# Fitting an antibody to MTH_1615

The starting design is an antibody Fv with no reliably predicted position on its target, the DNA-binding protein MTH_1615 from Methanothermobacter thermautotrophicus. Every structure and binding outcome here is computed, not measured.

Target: MTDLEEIRRKKMLELQQKAQQQAMEAEAQEQMRQQLEMQKKQIMMQILTPEARSRLANLRLTRPDFVEQIELQLIQLAQMGRVRSKITDEQLKELLKRVAGKKREIKISRK

Starting Fv: VH: QVQLVQSGAEVKKPGASVKVSCKAFGYTFLAYFIHWVRQAPGQGLEWVGWINAATGDTNYAQKFQGRVTMTRDTSISTAYMELSRLRSDDTAVYYCARAFLFMYQFDIWGQGTMVTVSS VL: DIQMTQSPSSVSASVGDRVTIACRASESINKYLNWYQQRPGKAPQLLIYAASNLASGVPSRFSGSGSGTDFTLTINSLQPEDFATYYCQQDYGGSVTFGGGTKLEIK

A model of the two together, with the target as the first chain:
């Protein structure tokens, strides 16, 4: 009885420590995610005109995965120092047509 | 048919200015940049700069800073390059070419404009 | 500025030959390298973009390869209309630079 109670208490302590570690890891991941979203918003404000940002926001309501793909590609171009002028709504519309119409054939370098 | 059509040949004296036009046909002018590239007789290609047709923003090669001005008129889908204080070594064929955004792949070129600078 | 060096500066070959033209960048440009063909008295035309992709309407006898600093343009079965000057161009930096060109002469 005493040995079984001691084993049960050790198991309970291990489960408690695991739960605390998982909670700390989840909080760190959420903070990282929020920081990345803030960085993404700042980059989009630097490289897109207000009208272009509105277009993406409206499109996100119906096509969120597609918009996220476009944003990641734009961020990659900006981080390589290639975006030297704001992308306008007209230019964004043409980009969206190219990606939607030829998504299998359009290659934007990821490496 | 997608094409770029440039203004005719020019003969100028040293110290003058020249303004070359480049009219776009068959595509959405505002969606593309217009680049300018020149070629001296018997020589290679030399980049002058670009203009964003939608915003009017420009970026010039360092060699041309202070002497080149690029503009556009969106109502007639036309880009312009003006080069001032001309010298004899500015004698070249001047090409316009389009590129989509910052992908500097020049898929359509104008026919070229010969600019001759002679005293 | 990223310097682009082409070799050879000229080459003479016969119809049906395989011709290879080299282009070297002064620093790594990944795959951001384009090739152009310029026939005498004409504007340049895009042949290859992003090192290896054929532009629209370009015959399959043209191919490009390479990454980093070393790139090649290959013409597998030279035709009379391929008599031209070929330029490489870096598409990596904030500015544009071209190679010095390679003149292809057909015997």
């Amino acid at each position: 009885m005493t040995d079984l109670e001691e084993i049960r208490r050790k198991k309970m302590l291990e489960l408690q420590q695991k739960a605390q570690q998982q909670a700390m890891e989840a909080e760190a991941q959420e903070q990282m995610r929020q920081q990345l979203e803030m960085q993404k918003k700042q980059i989009m404000m630097q490289i897109l005109t207000p009208e272009a940002r509105s277009r993406l926001a409206n499109l996100r309501l119906t096509r969120p995965d597609f918009v996220e793909q476009i944003e990641l590609q734009l961020i990659q171009l900006a981080q390589m120092g290639r975006v030297r002028s704001k992308i306008t709504d007209e230019q964004l519309k043409e980009l969206l047509k190219r990606v939607a119409g030829k998504k299998r054939e359009i290659k934007i370098s990821r490496k | 048919q997608v094409q770029l059509v440039q203004s005719g040949a020019e003969v100028k004296k040293p110290g003058a200015s020249v303004k070359v036009s480049c009219k776009a046909f068959g595509y959405t002018f505002l969606a593309y940049f217009i680049h300018w590239v020149r070629q001296a007789p018997g020589q290679g290609l030399e980049w002058v700069g670009w203009i964003n047709a939608a915003t009017g923003d420009t970026n010039y090669a360092q060699k041309f800073q202070g002497r080149v001005t690029m503009t556009r008129d969106t109502s007639i889908s036309t880009a312009y390059m003006e080069l001032s204080r001309l010298r004899s070594d500015d004698t070249a064929v001047y090409y316009c070419a389009r590129a989509f955004l910052f992908m500097y792949q020049f898929d359509i070129w104008g026919q070229g404009t010969m600019v001759t600078v002679s005293s | 500025d990223i310097q682009m060096t082409q070799s050879p500066s000229s080459v003479s070959a016969s119809v049906g030959d395989r011709v290879t033209i080299a282009c070297r960048a002064s620093e790594s440009i990944n795959k951001y390298l384009n090739w152009y063909q310029q026939r005498p008295g004409k504007a340049p035309q895009l042949l290859i973009y992003a090192a290896s992709n054929l532009a629209s309407g370009v015959p399959s006898r043209f191919s490009g390869s390479g990454s980093g600093t070393d790139f090649t343009l290959t013409i597998n079965s030279l035709q009379p209309e391929d008599f031209a000057t070929y330029y490489c161009q870096q598409d990596y930096g904030g500015s544009v630079t071209f190679g010095g060109g390679t003149k292809l002469e057909i015997k």

Numbering runs sequentially along each chain, without an antibody numbering scheme. Each variant is made from, and compared with, the baseline, meaning the best design so far.

## The CDR3 loops of both chains

What happens when heavy F100K/F102Q replaces two aromatic side chains in CDR-H3 with polar ones?

Result: The variant scores below the baseline. Neither design settles into a dependable position, so contacts cannot tell us why.

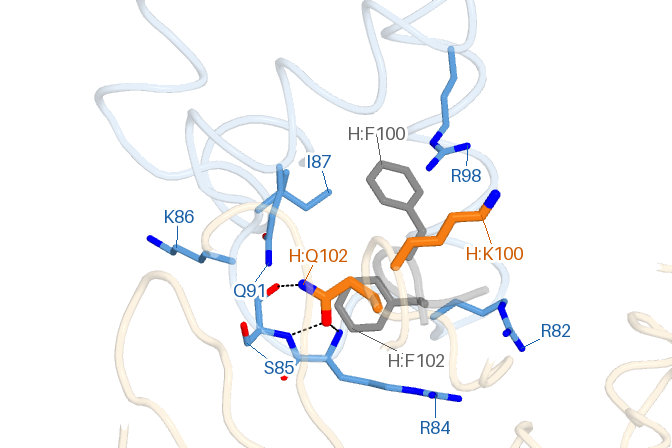
Heavy F100K/F102Q, with old side chains in gray, new ones in orange, and target residues including Arg82, Ile87 and Arg98 in blue. Throughout, dashed lines are the polar contacts of just the one model drawn; only those that persist from model to model count as bonds in the text.

What about light D91G, which removes an acidic side chain from CDR-L3?

Result: The predicted effect is negative, so light Asp91 stays. Placement remains too uncertain to offer a reason.

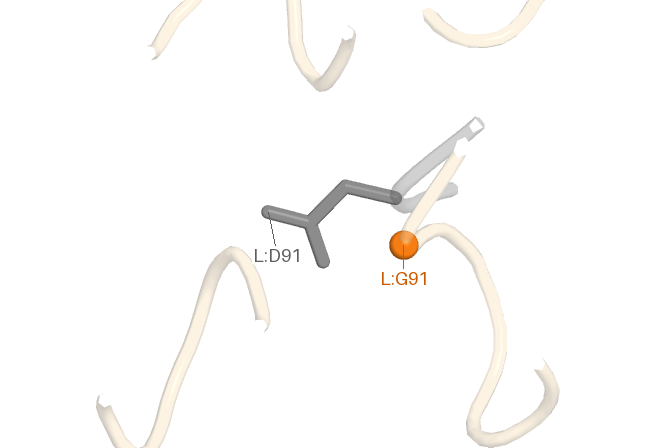
Light D91G, with the old binder laid onto the new pose and no target residue close enough to draw.

Heavy L101I merely moves a side-chain branch in CDR-H3. What follows?

Result: The variant scores far above the start and becomes the baseline. A well-defined complex appears, with heavy Ile101 against target Gln91. Isoleucine branches next to the backbone and may restrict the loop's shape, although this contact hardly explains so large a gain.

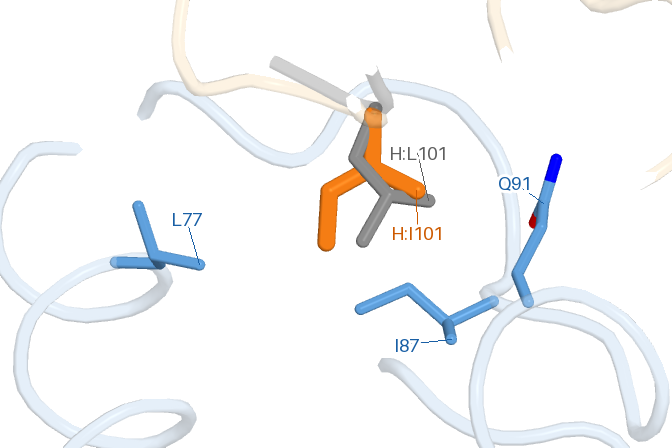
Heavy L101I with target Leu77, Ile87 and Gln91.

Suppose leucine returns alongside a proline in the same loop, as heavy I101L/Y104P?

Result: The modelled interaction gets much weaker. Heavy Ile101 meets target Gln91 in the baseline and heavy Tyr104 grazes target Arg82, but the variant loses its defined position. The reversion, proline's constrained backbone, or both could be responsible.

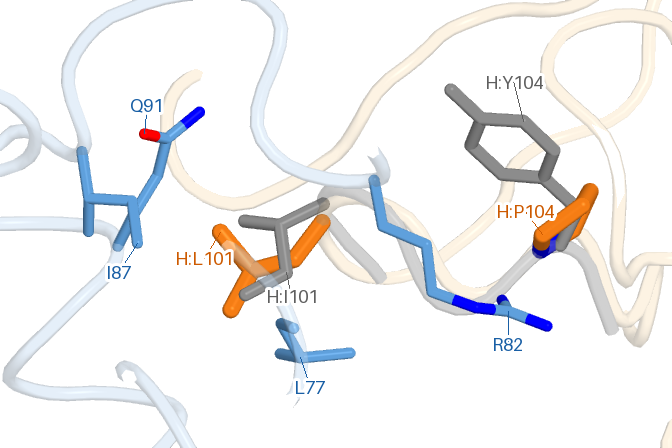
Heavy I101L/Y104P with target Leu77, Arg82, Ile87 and Gln91.

## CDR-H1, CDR-H2 and their neighbours

How does heavy L30E/Y32E/F100Y fare, with two acids added to CDR-H1 and a hydroxyl to CDR-H3?

Result: It is predicted to bind more weakly. Heavy Glu30 keeps the backbone hydrogen bond to target Gln91 but loses leucine's contact with target Glu90. Heavy Glu32 forms salt bridges to target Arg98 and Arg110, yet puts a negative charge beside target Glu94, tyrosine's hydrogen-bond partner. Heavy Tyr100 adds bonds to the target backbone. Repulsion and lost packing plausibly outweigh the gains.

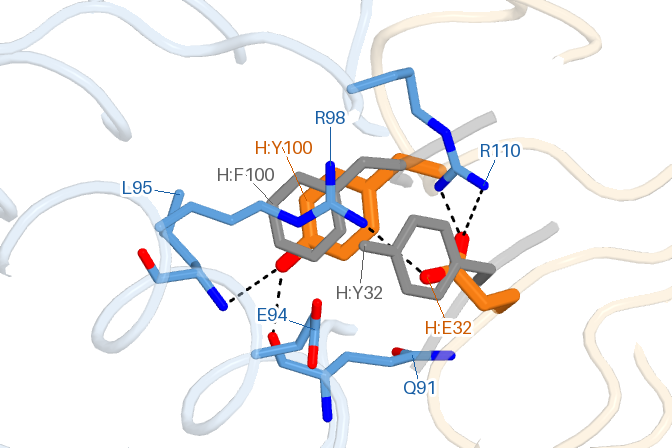
Heavy Y32E/F100Y with target Gln91, Glu94, Leu95, Arg98 and Arg110.

What if an acid enters CDR-H2 while CDR-H3 also changes, in heavy A54D/I101L/Y104F?

Result: The combination is predicted to stabilize the complex, and all three mutations carry forward. Heavy Asp54 keeps alanine's contact with target Thr88 and adds a hydrogen bond to it. Heavy Leu101 reaches target Ile87 as well as Gln91, while heavy Phe104 gives up a faint contact with target Arg82. The new bond and hydrophobic contact may both help, but this variant cannot separate them.

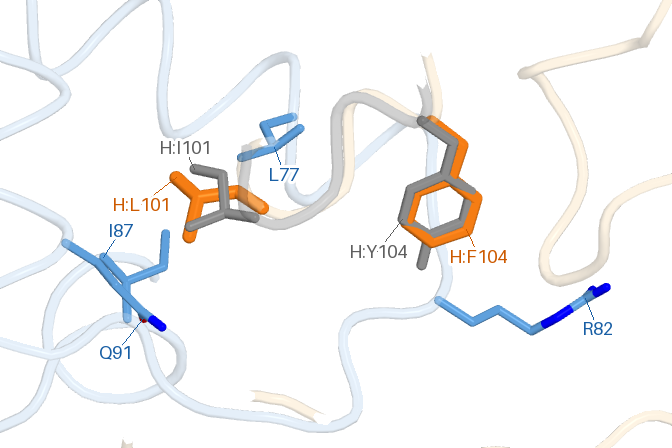
Heavy I101L/Y104F with target Leu77, Arg82, Ile87 and Gln91.

What does removing that CDR-H2 side chain with heavy D54G do?

Result: The modelled interaction weakens. Glycine only skims target Thr88 and Gln91, and the hydrogen bond to Thr88 disappears, suggesting that the aspartate helps hold this edge of the interface.

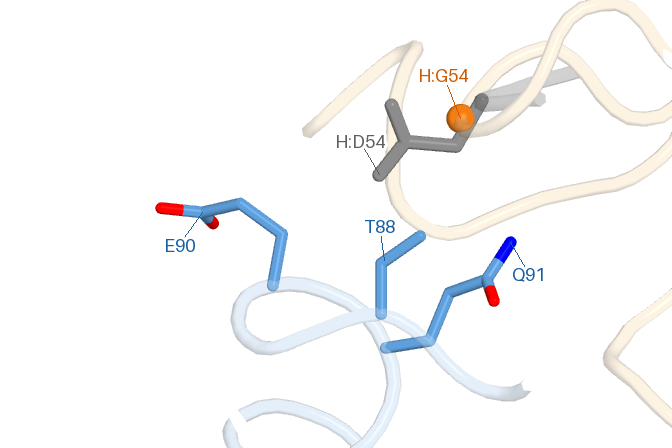
Heavy D54G with target Thr88, Glu90 and Gln91.

Heavy T28Y/N52H introduces rings into CDR-H1 and CDR-H2. Which way does the prediction move?

Result: The variant scores far below the baseline and cannot be placed reliably. Heavy Thr28 only brushes target Glu90 in the baseline, whereas heavy Asn52 hydrogen-bonds to target Ser85 and Gln91. Losing the asparagine seems the likelier cause, though neither mutation is tested alone.

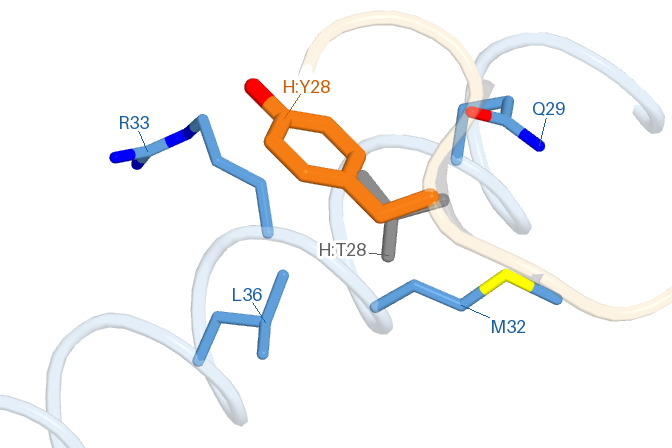
Heavy T28Y with target Gln29, Met32, Arg33 and Leu36, the old binder laid onto the new pose.

How about heavy T28H together with light Y32V in CDR-L1?

Result: The pair is predicted to destabilize the complex. Heavy His28 gains a hydrogen bond to target Glu90, but light Val32 loses tyrosine's packing against target Met80 and scarcely reaches target Arg82. An aromatic ring against methionine may be worth more than the added bond.

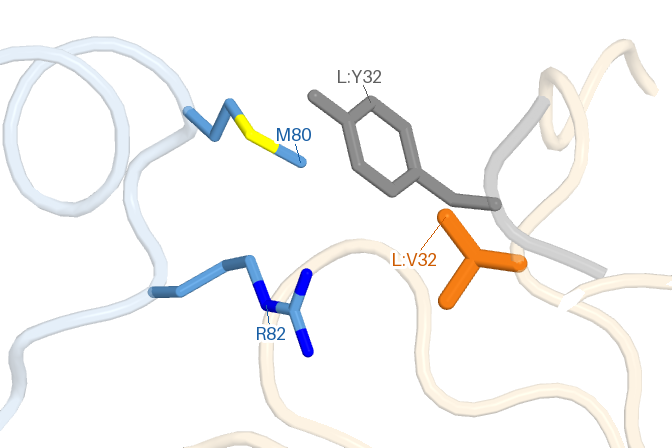
Light Y32V with target Met80 and Arg82.

What comes of enlarging a small CDR-H1 side chain with heavy A31F?

Result: Predicted binding is much weaker. Alanine sits against target Glu94, while phenylalanine touches both Glu94 and Glu90, and new contacts appear as far away as target Ile106 and Lys107. The ring may shift the antibody or shield the acids from water. More contact need not mean a better fit.

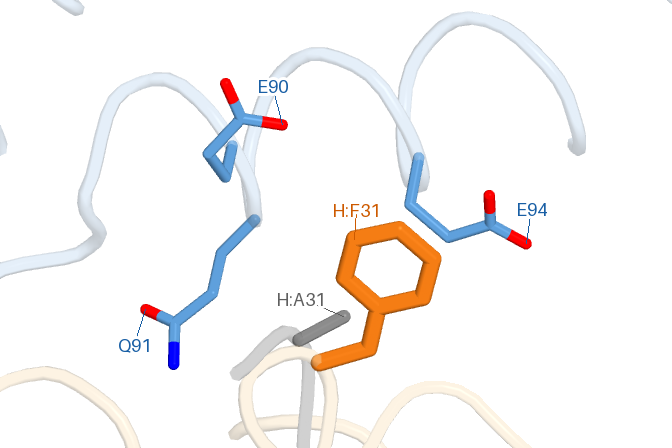
Heavy A31F with target Glu90, Gln91 and Glu94.

What does heavy F100Y do on its own?

Result: It scores about level with the baseline, which keeps heavy Phe100. Either ring lies against target Glu94, Leu95 and Arg98. Tyrosine adds hydrogen bonds to the backbone of target Gln91 and Leu95, but these may only repay the cost of taking its hydroxyl out of water.

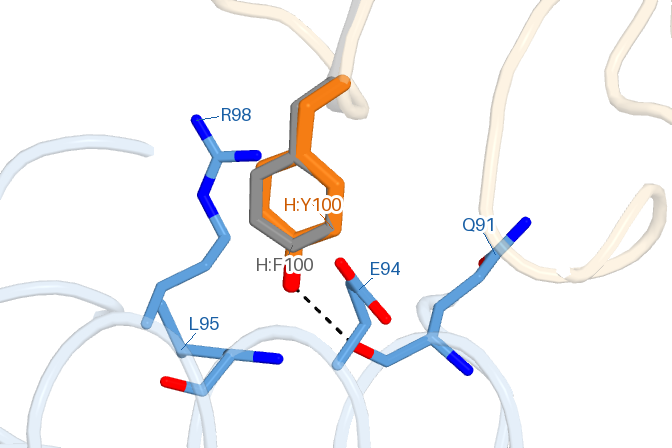
Heavy F100Y with target Gln91, Glu94, Leu95 and Arg98.

And if heavy D54A restores the original alanine in CDR-H2?

Result: The predicted effect is strongly negative. The side chain can no longer hydrogen-bond to target Thr88, and the antibody's position becomes uncertain. Since alanine is compatible with a defined complex alongside heavy Ile101, the aspartate may matter especially with heavy Leu101. The contacts do not explain why glycine costs less.

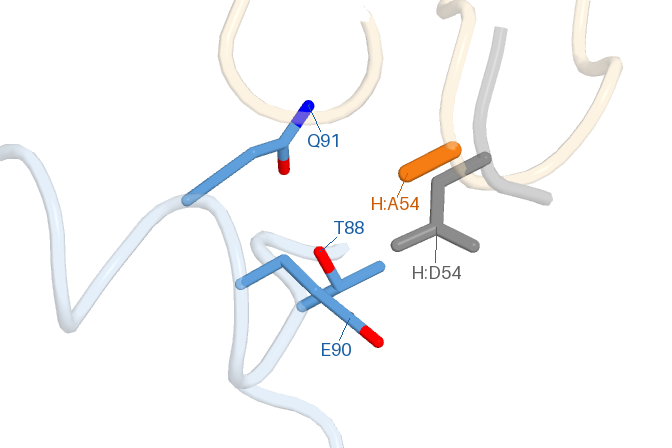
Heavy D54A with target Thr88, Glu90 and Gln91.

## CDR-H3 and the surrounding loops

Where does heavy D54G/A99S with light G94T land, given a new hydroxyl in each CDR3?

Result: It scores below the baseline. Heavy Gly54 again lacks the bond to target Thr88, heavy residue 99 makes no lasting target contact before or after, and light Thr94 gains only a glancing one with target Gly81. The outcome resembles that of heavy D54G alone.

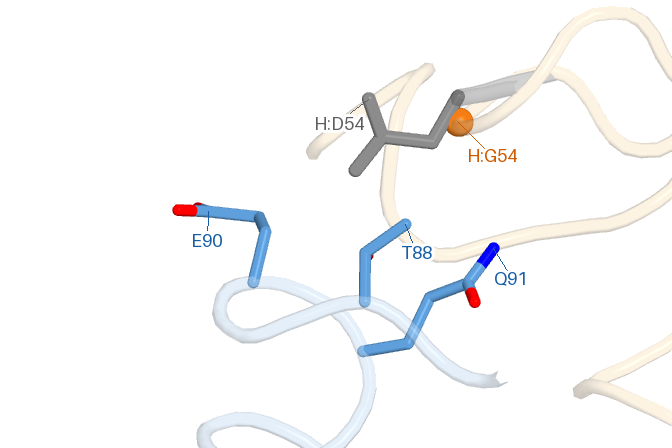
Heavy D54G with target Thr88, Glu90 and Gln91.

What if that serine comes with an acid in CDR-H3, as heavy A99S/M103E?

Result: The variant is predicted to bind more tightly and becomes the baseline. Heavy Ser99 still has no stable target partner. Heavy Glu103, unlike the methionine, just reaches target Arg82 and Arg84, and heavy Phe102 gains packing against target Ile87 and Leu95. Charge attraction or a better-seated loop could explain the gain, and neither mutation can take sole credit.

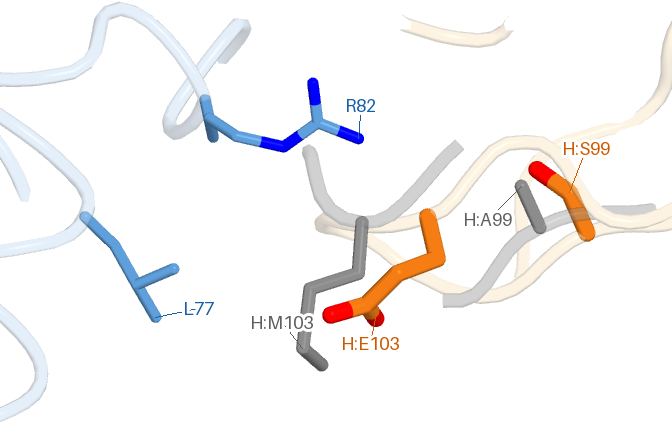
Heavy A99S/M103E with target Leu77 and Arg82.

Heavy Y32H/N52T with light Y32Q alters contact residues in CDR-H1, CDR-H2 and CDR-L1. What is the effect?

Result: The modelled interaction gets weaker. Heavy His32 keeps the hydrogen bond to target Arg98 but loses that to Glu94, and heavy Thr52 keeps the bond to target Gln91 but loses that to Ser85. Light Gln32 only grazes target Met80 and Arg82, where tyrosine rests firmly. Each replacement appears to do just part of the original job.

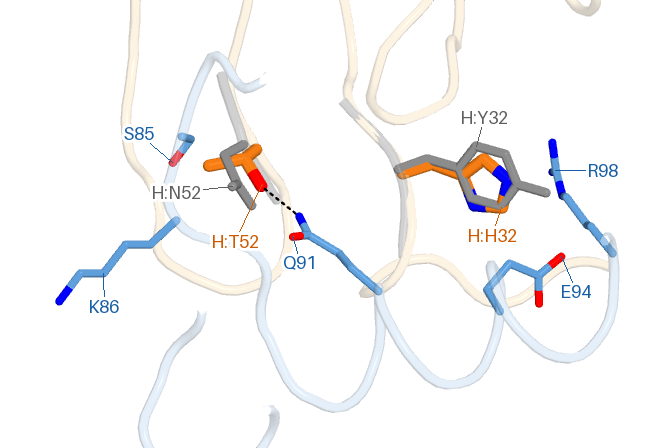
Heavy Y32H/N52T with target Ser85, Lys86, Gln91, Glu94 and Arg98.

What follows from heavy A31S/D54K, a hydroxyl in CDR-H1 and a charge reversal in CDR-H2?

Result: The pair is predicted to destabilize the complex greatly, leaving no trustworthy placement. In the baseline, heavy Ala31 meets target Glu94 and heavy Asp54 bonds to target Thr88. Lysine's charged amine cannot accept a hydrogen bond, which fits the other losses at this position, although the serine may contribute.

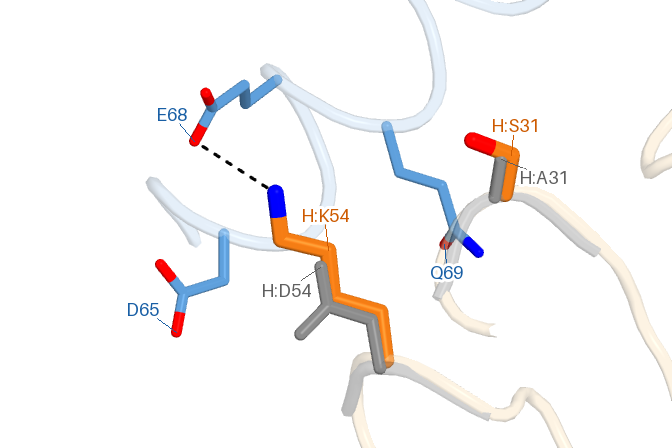
Heavy A31S/D54K with target Asp65, Glu68 and Gln69, the old binder laid onto the new pose.

How does heavy L30Y/Y32R/F100Y do, with a positive charge in the loop facing the target's glutamates?

Result: Its predicted effect is negative. Heavy Tyr30 adds a hydrogen bond to target Glu90, but heavy Arg32 finds no steady partner, giving up tyrosine's bonds to target Glu94 and Arg98. Heavy Tyr100 stays against target Arg98 but leaves Glu94 and Leu95. As F100Y alone makes little difference on an earlier baseline, suspicion falls on the CDR-H1 changes.

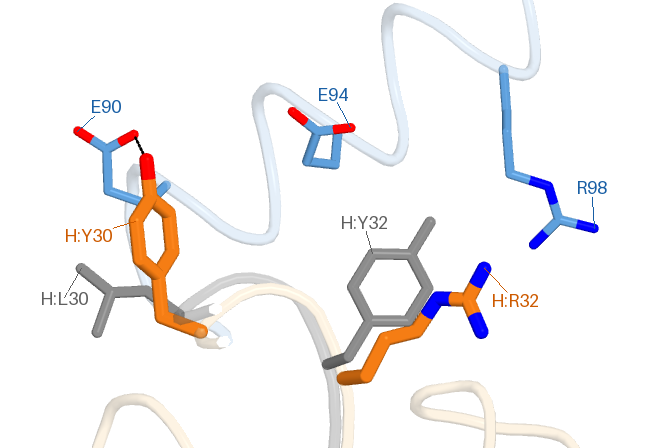
Heavy L30Y/Y32R with target Glu90, Glu94 and Arg98.

Suppose heavy D54A/E103M restores two starting residues while light S95P puts proline in CDR-L3?

Result: The variant is predicted to bind far more weakly, and its position is unresolved. It removes the acid bonded to target Thr88 and the acid near target Arg82 and Arg84, while the replaced light Ser95 has no consistent target contact. Judging by its earlier effect, heavy D54A could suffice to explain the loss.

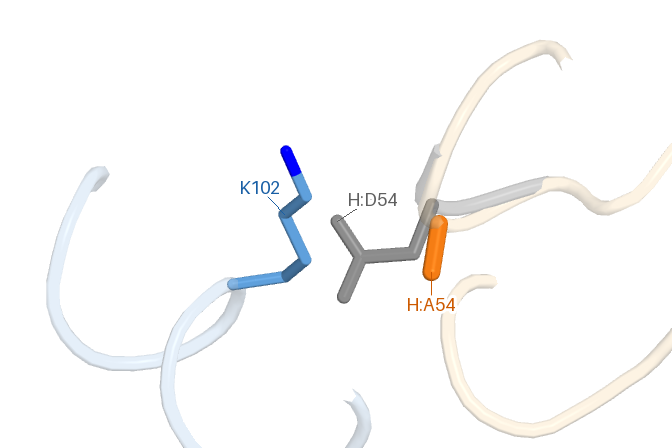
Heavy D54A with target Lys102, the old binder laid onto the new pose.

What happens when heavy F100K/L101Y/F104E redistributes rings and charges across CDR-H3?

Result: The variant scores below the baseline. Heavy Glu104 forms salt bridges with target Arg82 and Arg84, replacing a ring that by now leans on Arg84. Heavy Tyr101 keeps target Ile87, leaves Gln91 and bonds to the backbone of Arg84 and Ser85. However, heavy Lys100 trades packing against target Glu94, Leu95 and Arg98 for a like charge near that arginine, and heavy Ala31 and Tyr32 lose contacts. Losses on the target's helix seem to outweigh gains on its loop.

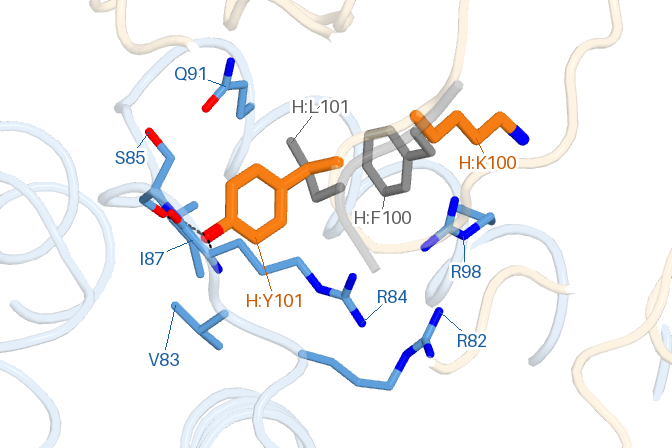
Heavy F100K/L101Y with target residues including Arg84, Ser85, Ile87, Gln91 and Arg98.

## The interface as a whole

The best design carries heavy A54D/A99S/M103E/Y104F, with heavy Leu101 restored and the light chain unchanged. It scores far above the start and has a confidently predicted interface.

Final Fv: VH: QVQLVQSGAEVKKPGASVKVSCKAFGYTFLAYFIHWVRQAPGQGLEWVGWINADTGDTNYAQKFQGRVTMTRDTSISTAYMELSRLRSDDTAVYYCARSFLFEFQFDIWGQGTMVTVSS VL: DIQMTQSPSSVSASVGDRVTIACRASESINKYLNWYQQRPGKAPQLLIYAASNLASGVPSRFSGSGSGTDFTLTINSLQPEDFATYYCQQDYGGSVTFGGGTKLEIK

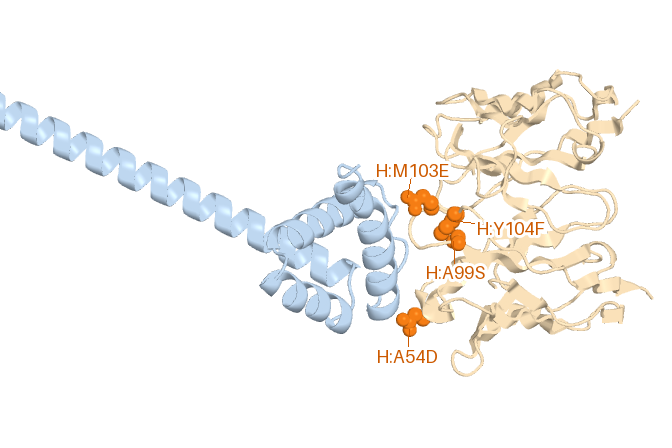
The whole final complex, with the target pale blue, the binder pale orange and side chains that differ from the start as orange spheres.

Along the target's helix from Glu90 to Arg98, the predictions favor uncharged side chains that fit closely: heavy Leu30 against target Glu90, a small heavy Ala31 against target Glu94, heavy Tyr32 bonding to target Glu94 and Arg98, and an aromatic ring at heavy position 100.

Along the target's loop from Arg82 to Thr88, they favor short polar side chains in CDR-H2. Heavy Asp54, bonded to target Thr88, has the clearest support, while heavy Asn52, Thr55 and Asp57 bond to target Ser85. Hydrophobic heavy Leu101 and Phe102 cover target Ile87, with the ring also reaching target Leu77, Val83 and Leu95. Light Tyr32 lies against target Met80, light Asp91 forms a salt bridge with target Arg82, and heavy Trp50 and Phe104 meet target Arg84, with heavy Glu103 nearby.

The predictions disfavor bulk at heavy position 31 and any tested replacement of heavy Asp54. On the less direct evidence of combined mutations, they also disfavor charges at heavy positions 32 and 100, replacing heavy Asn52 or light Tyr32, and giving up established packing to gain hydrogen bonds or salt bridges.